Point mutations in a minibinder against a bacterial thioredoxin

A tryptophan just ahead of the Cys-Gly-Pro-Cys motif was the landmark of the site on this target, the thiol reductase thioredoxin of a Planctomycetota bacterium. The binder was a helical miniprotein of 88 residues. Nothing was measured at the bench; all structures and effects on binding were computed predictions.

Target sequence: MAQTQTKLAFRCPGCGGVNRLDPGRLAHGPKCGRCSTPLDTSGAPLDLDDAELERLVRSSPVPVLVDLWAPWCGPCRMVAPIVDQVARAHAGRLITVKIDTDQHPRTMAQLGARGIPAFALYRGGALFAQRSGAMPRPELETWVRSALA

Starting binder sequence: GEEERREAERAIAEAEAAAGQDNAFAPYKVAWVLLRRLVRKNPGDRELARRMREVLKAFLEEGRRLGTMEHNIEMLRFHIREAEALLQ

Predicted structure:
């Protein structure tokens, strides 16, 4: 089989394992190779804790976008649908994570963020870029694409 | 439990050590989150509520000094009022 197609990556909701799939397999109800849990291939943002994010960043073959938010944060709620749209537009090529900083404050601390909303991009197991503040969709899209190149 | 209390005390000490520095915001966030968990698990413990109020007031001062966004300041004021209500 030729290896000219880029594999897509999805995190298993059951075990947290990152599964790499050929695009042609998405229509066949793919399951996790480790635990057989059905995979969600929609690209929807994942609600993770700090430890789950750390493990994901180390294992992900695609960039990871992190949305640092909290329930009290009005601008965070306004940007959430934009983050969802961008996440789904890059399903399999980007894994998007939401971290509720009122529950899981350590990622925000590690990044040195001075408030929310804040965002980080990880690539190759390392922090690639970070920024603060809500942004319109074209700006988020451009920023995310910088990690996809 | 006692491990949770020690973790909170370490977080408070780290925040106080960072006070006045550019990196102070996040340590205060961690200290507050850990204290809030303890307060929720120990309703009626006035010492924990007092400690949380003190951490939140210091956190507000650091947030203002560091120029955090206004909605972050509004959140801290709200939580200070909540902590004060527990102490009435």
């Amino acid at each position: 089989m030729a290896q000219t197609q880029t594999k897509l990556a999805f995190r298993c909701p059951g075990c947290g394992g990152v599964n790499r799939l050929d695009p042609g397999r998405l229509a066949h109800g793919p399951k996790c190779g480790r635990c057989s849990t059905p995979l969600d291939t929609s690209g929807a943002p994942l609600d993770l804790d700090d430890a789950e994010l750390e493990r994901l960043v180390r294992s992900s073959p695609v960039p990871v976008l992190v949305d640092l938010w909290a329930p009290w944060c009005g601008p965070c709620r306004m940007v959430a649908p934009i983050v969802d749209q961008v996440a789904r537009a890059h399903a399999g090529r980007l894994i998007t994570v939401k971290i509720d900083t009122d529950q899981h404050p350590r990622t925000m601390a590690q990044l040195g963020a001075r408030g929310i909303p804040a965002f980080a991009l990880y690539r190759g197991g390392a922090l690639f870029a970070q920024r603060s503040g809500a942004m319109p969709r074209p700006e988020l899209e451009t920023w995310v694409r910088s990690a996809l190149a | 439990g006692e491990e949770e209390r020690r973790e909170a005390e370490r977080a408070i000490a780290e925040a106080e050590a960072a006070a006045g520095q550019d990196n102070a915001f996040a340590p205060y966030k961690v200290a507050w989150v850990l204290l809030r968990r303890l307060v929720r698990k120990n309703p009626g413990d006035r010492e924990l509520a007092r400690r949380m109020r003190e951490v939140l007031k210091a956190f507000l001062e650091e947030g203002r000094r560091l120029g955090t966004m206004e909605h972050n300041i509004e959140m801290l004021r709200f939580h200070i009022r909540e902590a004060e209500a527990l102490l009435q």

In the starting model, binder helix 4 lay against the landmark Trp72, and the loop before that helix followed the target loop from Arg114 to Ile116. Binder helix 2 covered target Asp102 and the helix carrying Pro105, Met108 and Ala109. Each mutant was made from, and compared with, the parent sequence, meaning the best design up to that point.

Mutant 1. With glutamate in place of Asp22, predicted target engagement was comparable to that of the parent sequence. From its binder loop, the aspartate had only grazed target Arg114. The longer glutamate formed a salt bridge with that arginine and also hydrogen-bonded to it through its own backbone. These contacts brought no evident net gain, and the mutation was not kept.

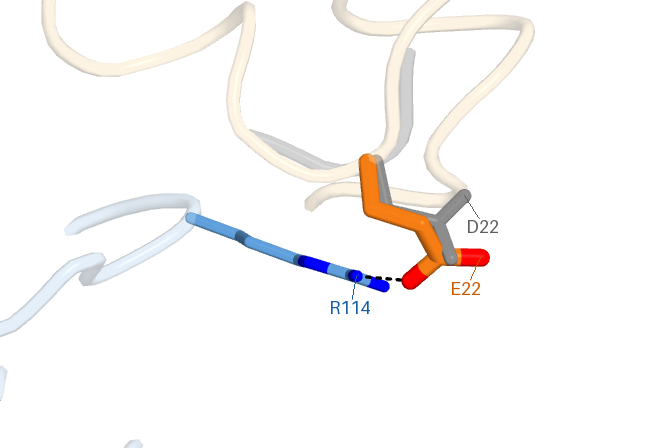
Glutamate in place of binder Asp22 beside target Arg114, with the old side chain gray, the new one orange and the target residue blue. These views use one predicted model apiece and draw its polar contacts as dashes; the text goes by what most predictions agree on, which may be fewer bonds.

Mutant 2. The binder with phenylalanine in place of His71 was predicted to grip the target far less tightly. The histidine, in helix 4, had rested on target Pro75 and hydrogen-bonded to the backbone of target Ile116. The mutant could not be placed reliably on the target. Phenylalanine retained a ring but had no nitrogen to make that bond, which probably contributed to the loss. His71 stayed.

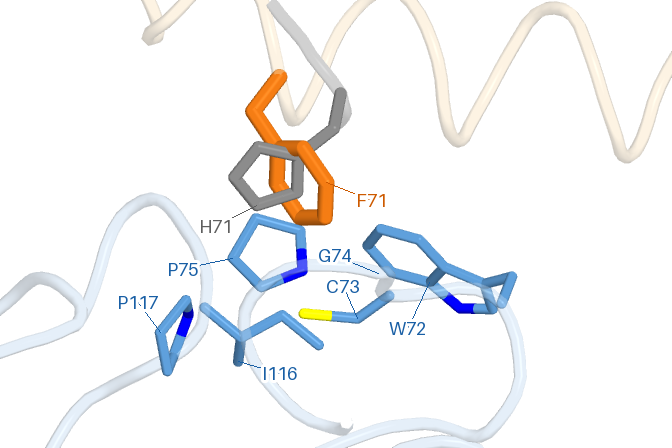
Phenylalanine in place of binder His71, near target Trp72, Pro75 and Ile116.

Mutant 3. The expected effect on affinity of isoleucine in place of Ala26 was detrimental. The alanine's methyl group, on helix 2, had sat against target Ala109. No dependable arrangement emerged for the mutant, but a branched side chain plausibly needed more room than the facing helices left. Alanine was retained.

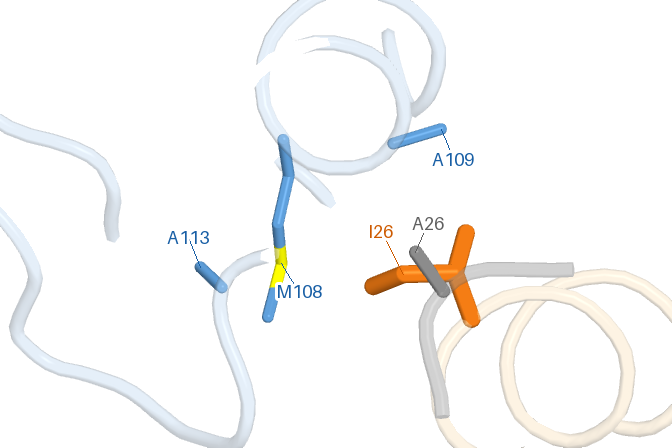
Isoleucine in place of binder Ala26, with target Met108, Ala109 and Ala113.

Mutant 4. Glutamine in place of His71 reduced modelled engagement relative to the parent sequence, and left the binding geometry uncertain. An amide could in principle have replaced the histidine's hydrogen bond to the target Ile116 backbone. The result suggested that polarity alone was insufficient, and that the rigid ring lying on target Pro75 also mattered. The mutation was dropped.

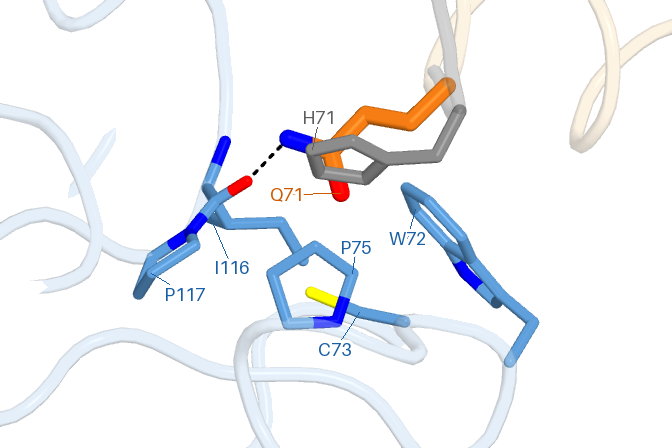
Glutamine in place of binder His71, with target Trp72, Pro75, Ile116 and Pro117.

Mutant 5. With leucine in place of Phe25, the binder was computed to hold the target less tightly. This helix 2 phenylalanine had spread across target Met108, Arg114 and Gly115. The leucine's contacts could not be established, though a smaller, nonplanar side chain probably covered that stretch less well than a flat ring. Phe25 remained.

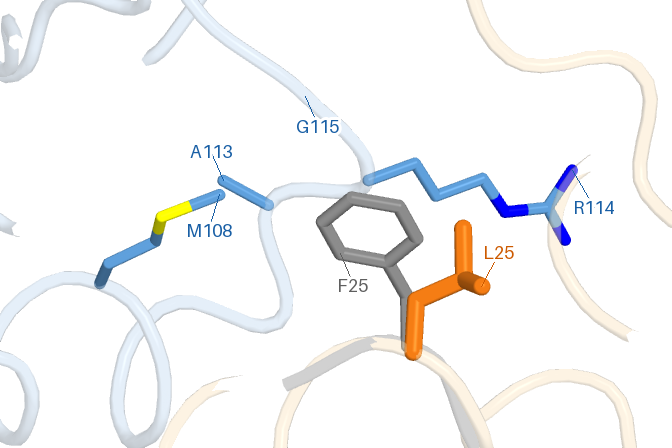
Leucine in place of binder Phe25, near target Met108, Arg114 and Gly115.

Mutant 6. Tyrosine in place of Leu66 had no appreciable effect on predicted affinity. The leucine, in helix 3, had hardly reached target Arg114, whereas the tyrosine lay against it. Aromatic rings often pair well with arginine, but this added contact gave no clear advantage, and the parent sequence stood.

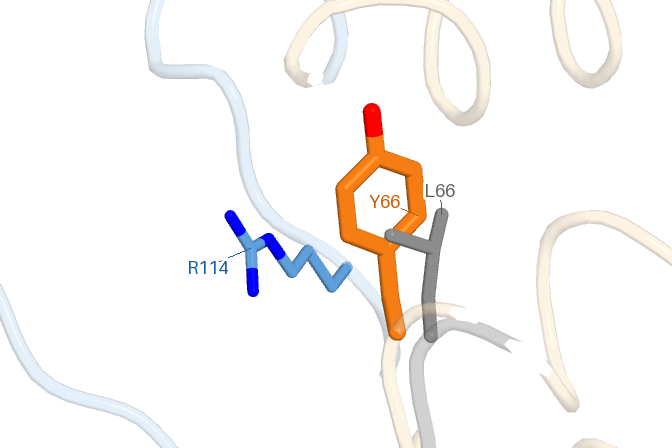
Tyrosine in place of binder Leu66, beside target Arg114.

Mutant 7. Isoleucine in place of Val30 left computed engagement about level with the parent sequence. The helix 2 valine had touched target Pro105, and isoleucine kept that contact while extending to target Ala109. The position apparently had room for an extra carbon without profiting from it, so valine stayed.

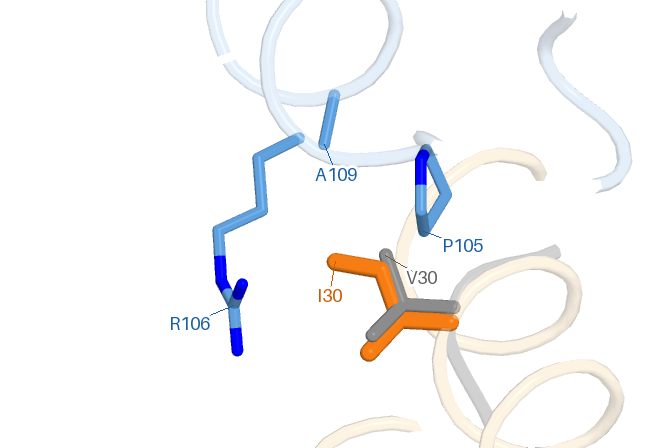
Isoleucine in place of binder Val30, with target Pro105, Arg106 and Ala109.

Mutant 8. The form with threonine in place of Asn72 had a looser predicted grip. In helix 4, the binder's asparagine had leaned on the target's Trp72 and hydrogen-bonded to the target backbone at Ile116. The mutant gave no trustworthy model of the complex. The shorter threonine may have carried a hydroxyl into the interface without reaching a partner for it. It was not adopted.

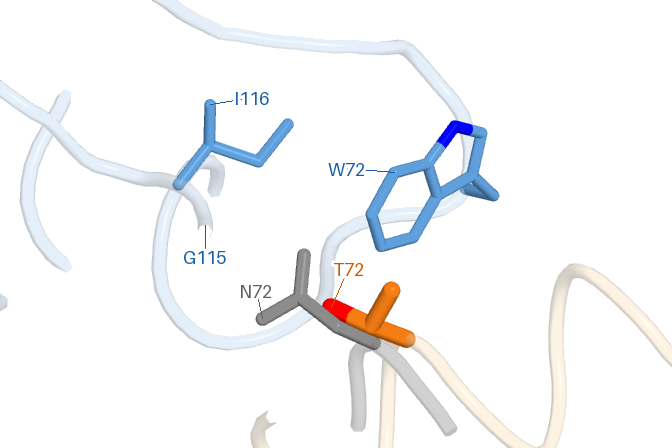
Threonine in place of binder Asn72, near target Trp72, Gly115 and Ile116.

Mutant 9. Glutamine in place of Arg36 was detrimental to predicted affinity. From helix 2, the arginine had lain along target Asp102, forming a salt bridge with its carboxylate and a hydrogen bond to its backbone. The mutant's placement was unresolved, but the loss of positive charge and reach was a likely cause. Arg36 was kept.

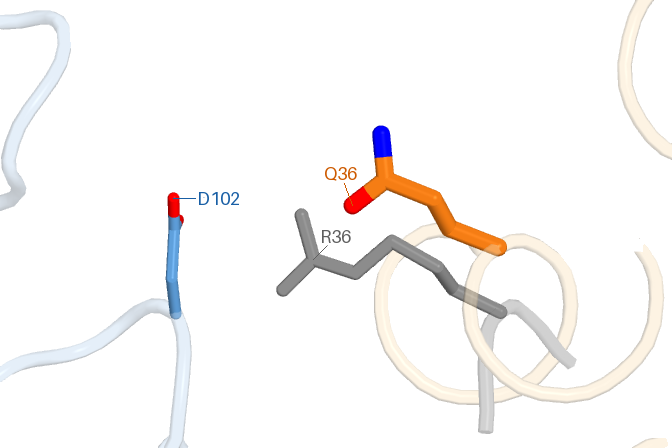
Glutamine in place of binder Arg36, beside target Asp102.

Mutant 10. With lysine in place of Val33, modelled engagement fell far below that of the parent sequence. The compact helix 2 valine had fitted against target Asp102 and Pro105. Although a lysine might have paired with the aspartate, no convincing complex emerged. A long, charged side chain probably suited this close-packed spot poorly, and the mutation was discarded.

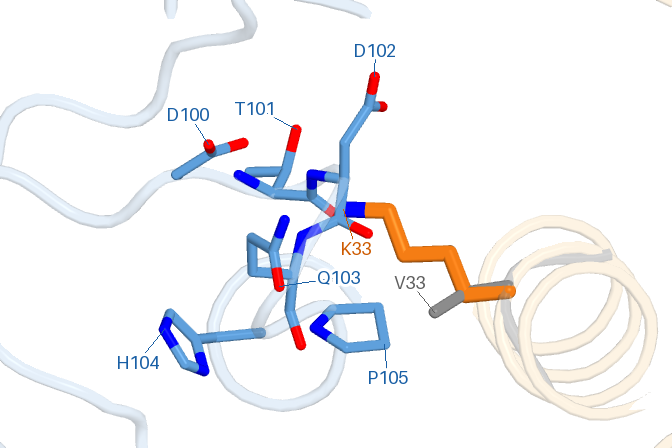
Lysine in place of binder Val33, with the mutant laid onto the parent's pose near target Asp102 and Pro105.

Mutant 11. The binder with valine in place of Asn72 was expected to grip about as tightly as the parent sequence. Valine still met target Trp72 but lacked the hydrogen bond to target Ile116. Elsewhere, binder Met69 gained contact with target Ser132, and binder Arg36 lost its bond to the target Asp102 backbone. The asparagine's hydrogen bond thus seemed dispensable, perhaps because valine offered the tryptophan a wholly nonpolar surface, as the similarly shaped threonine could not. Asparagine nevertheless stayed.

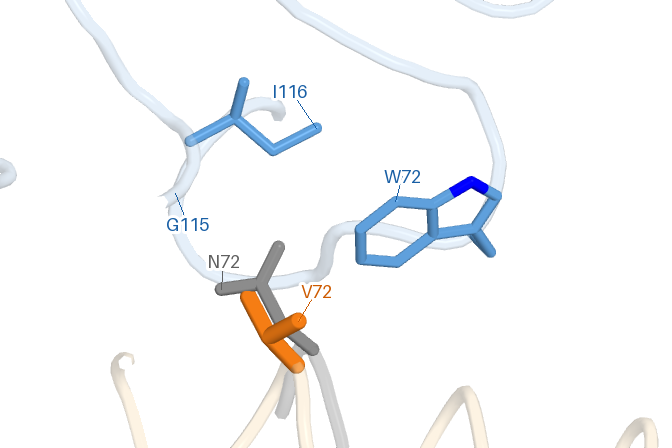
Valine in place of binder Asn72, with target Trp72, Gly115 and Ile116.

Mutant 12. The computed effect on affinity of valine in place of His71 was unfavorable, and the mutant's contacts remained undetermined. Valine had neither a ring to lay on target Pro75 nor a polar group for the target Ile116 backbone. Together with the phenylalanine and glutamine results, this suggested that the position depended on histidine's combination of shape and hydrogen bonding. The parent sequence was unchanged.

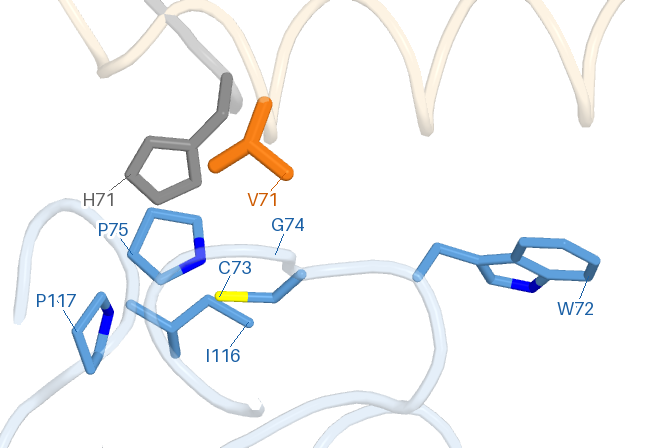
Valine in place of binder His71, near target Trp72, Cys73, Pro75 and Ile116.

Mutant 13. Tyrosine in place of Arg37 lowered predicted engagement relative to the parent sequence. The helix 2 arginine had hydrogen-bonded to the backbone of target Gln103. The mutant complex was too uncertain to interpret, but a stiff aromatic side chain probably could not reach that backbone as the flexible arginine had. Arg37 remained.

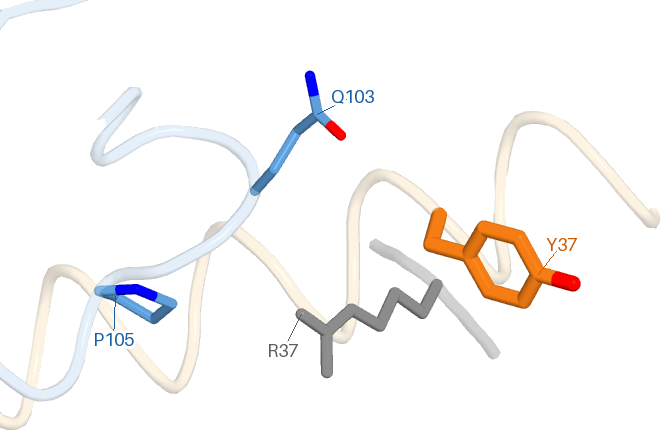
Tyrosine in place of binder Arg37, with target Gln103 and Pro105.

Mutant 14. With leucine in place of Ala26, the binder's modelled grip was much weaker, and no reliable bound position was found. Like isoleucine, leucine put a bulky group where only a methyl had faced target Ala109. Both results pointed to a size limit, though the contacts did not explain why leucine fared worse. Alanine was again retained.

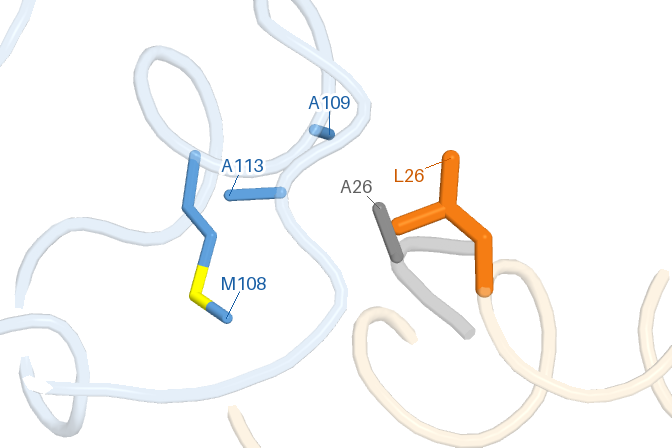
Leucine in place of binder Ala26, near target Met108, Ala109 and Ala113.

Mutant 15. Leucine in place of Arg36 was expected to harm affinity. A hydrocarbon side chain could supply neither the salt bridge nor the backbone hydrogen bond that arginine had made with target Asp102. The mutant's own contacts were unclear, but with both polar and nonpolar neutral replacements falling short, the aspartate appeared to favor a long, positive partner. The mutation was set aside.

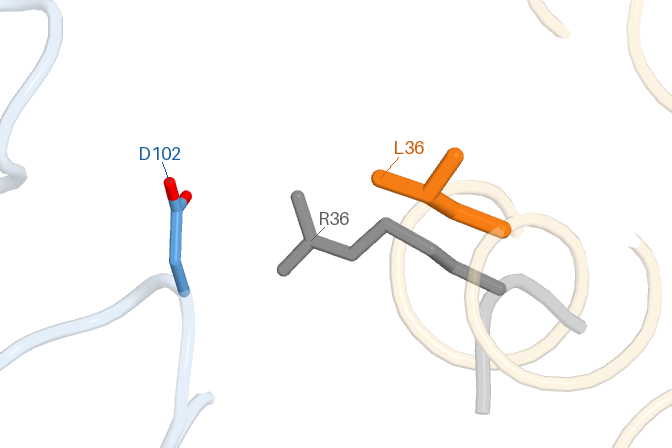
Leucine in place of binder Arg36, beside target Asp102.

Mutant 16. Tryptophan in place of Asn72 sharply reduced computed engagement relative to the parent sequence. The asparagine had fitted beside the target's own Trp72 and its Ile116 backbone. The model settled on no credible complex for the mutant, and a space that had accepted asparagine or valine was probably too small for an indole. Asn72 was kept.

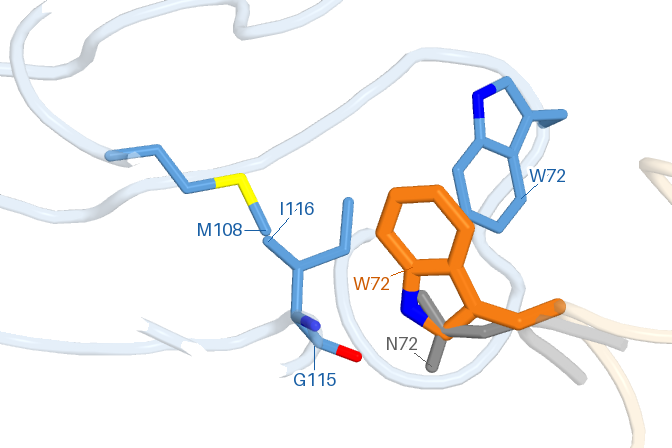
Tryptophan in place of binder Asn72, near the target's Trp72, Gly115 and Ile116.

Mutant 17. The binder with isoleucine in place of Leu66 was predicted to grip the target far more tightly. Where leucine had only brushed target Arg114, isoleucine nestled against it, and the binder backbone at this position hydrogen-bonded to the arginine. Nearby, binder Met69 gained contact with target Pro117. Since tyrosine had also reached Arg114 without benefit, touching it was probably not enough. Branching closer to the backbone may have seated the end of helix 3 and the following loop more favorably. This mutant became the parent sequence.

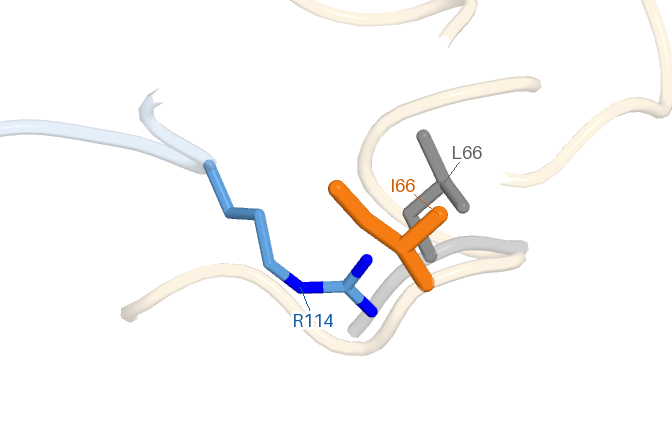
Isoleucine in place of binder Leu66, beside target Arg114.

Mutant 18. The predicted effect on affinity of glutamate in place of Pro27 was strongly beneficial. The proline, in helix 2, had made no lasting contact with the target, and the glutamate only skimmed target Ala109, so direct contact explained little. Its neighbors did gain: binder Ala26 now met target Gly112, and binder Val30 met target Arg106. Proline lacks the amide hydrogen used in helical bonding, and its removal may have let helix 2 settle more closely on the target. Glu27 was carried forward with Ile66.

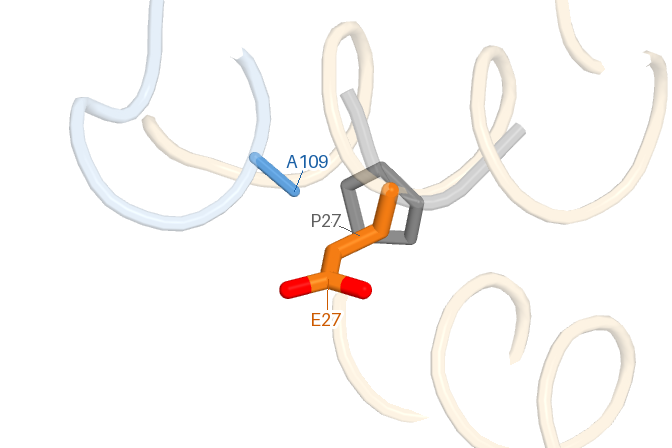
Glutamate in place of binder Pro27, near target Ala109.

Mutant 19. With glycine in place of Asn72, modelled engagement dropped far below that of the parent sequence. In this parent, the asparagine had contacted target Trp72 and Gly115 and bonded to the target Ile116 backbone, whereas glycine scarcely reached the tryptophan. The losses spread to helix 2, where binder Phe25 parted from target Met108 and Gly115, and binder Ala26 from Met108. Removing the side chain probably left a gap and may have loosened helix 4. The mutation was not kept.

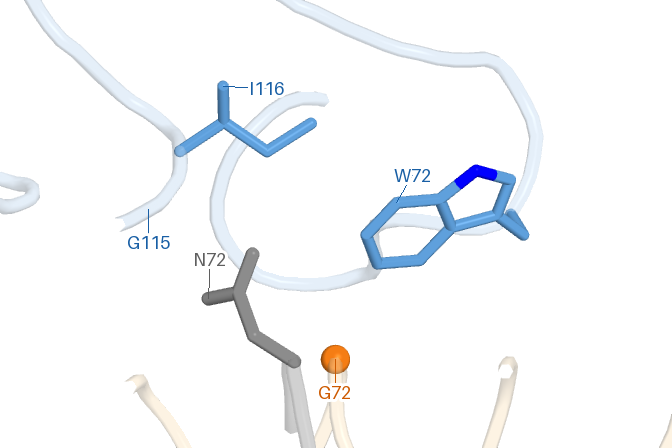
Glycine in place of binder Asn72, with target Trp72, Gly115 and Ile116.

The best design overall was mutant 18, carrying isoleucine in place of Leu66 and glutamate in place of Pro27. Its predicted binding was far better than that of the starting design, and its interface was modelled with confidence.

Final binder sequence: GEEERREAERAIAEAEAAAGQDNAFAEYKVAWVLLRRLVRKNPGDRELARRMREVLKAFLEEGRRIGTMEHNIEMLRFHIREAEALLQ

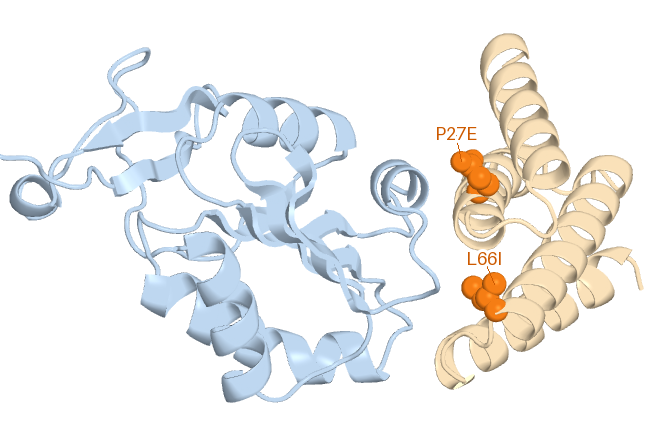
The whole final complex, with the target pale blue, the binder pale orange and the changed side chains, Glu27 and Ile66, as orange spheres.

Around target Trp72, Pro75 and Ile116, the predictions favored a histidine at binder position 71, offering both a ring and a hydrogen bond to the target backbone. At binder position 72 they favored a modest side chain against the tryptophan: asparagine or valine served, but threonine did not. Along the target loop at Arg114 and Gly115, they preferred an aromatic Phe25 and a beta-branched Ile66 on the binder. Binder Thr68 and Met69 also lined that loop, while Met75 lay on target Trp72 and Glu7 paired with target Arg106, but these positions were never varied.

On binder helix 2, the predictions favored a small Ala26 facing target Ala109, glutamate over proline at position 27, and compact nonpolar residues at 30 and 33 against target Pro105. Arginine was preferred at 36 and 37, reaching target Asp102 and the Gln103 backbone. The changes to avoid, by these predictions, were bulk at binder position 26, lysine at 33, tryptophan or glycine at 72, and loss of Phe25, His71 or either arginine. Extra contacts at the mutated residue alone did not ensure a gain, and both large predicted improvements came with new packing by neighboring binder residues.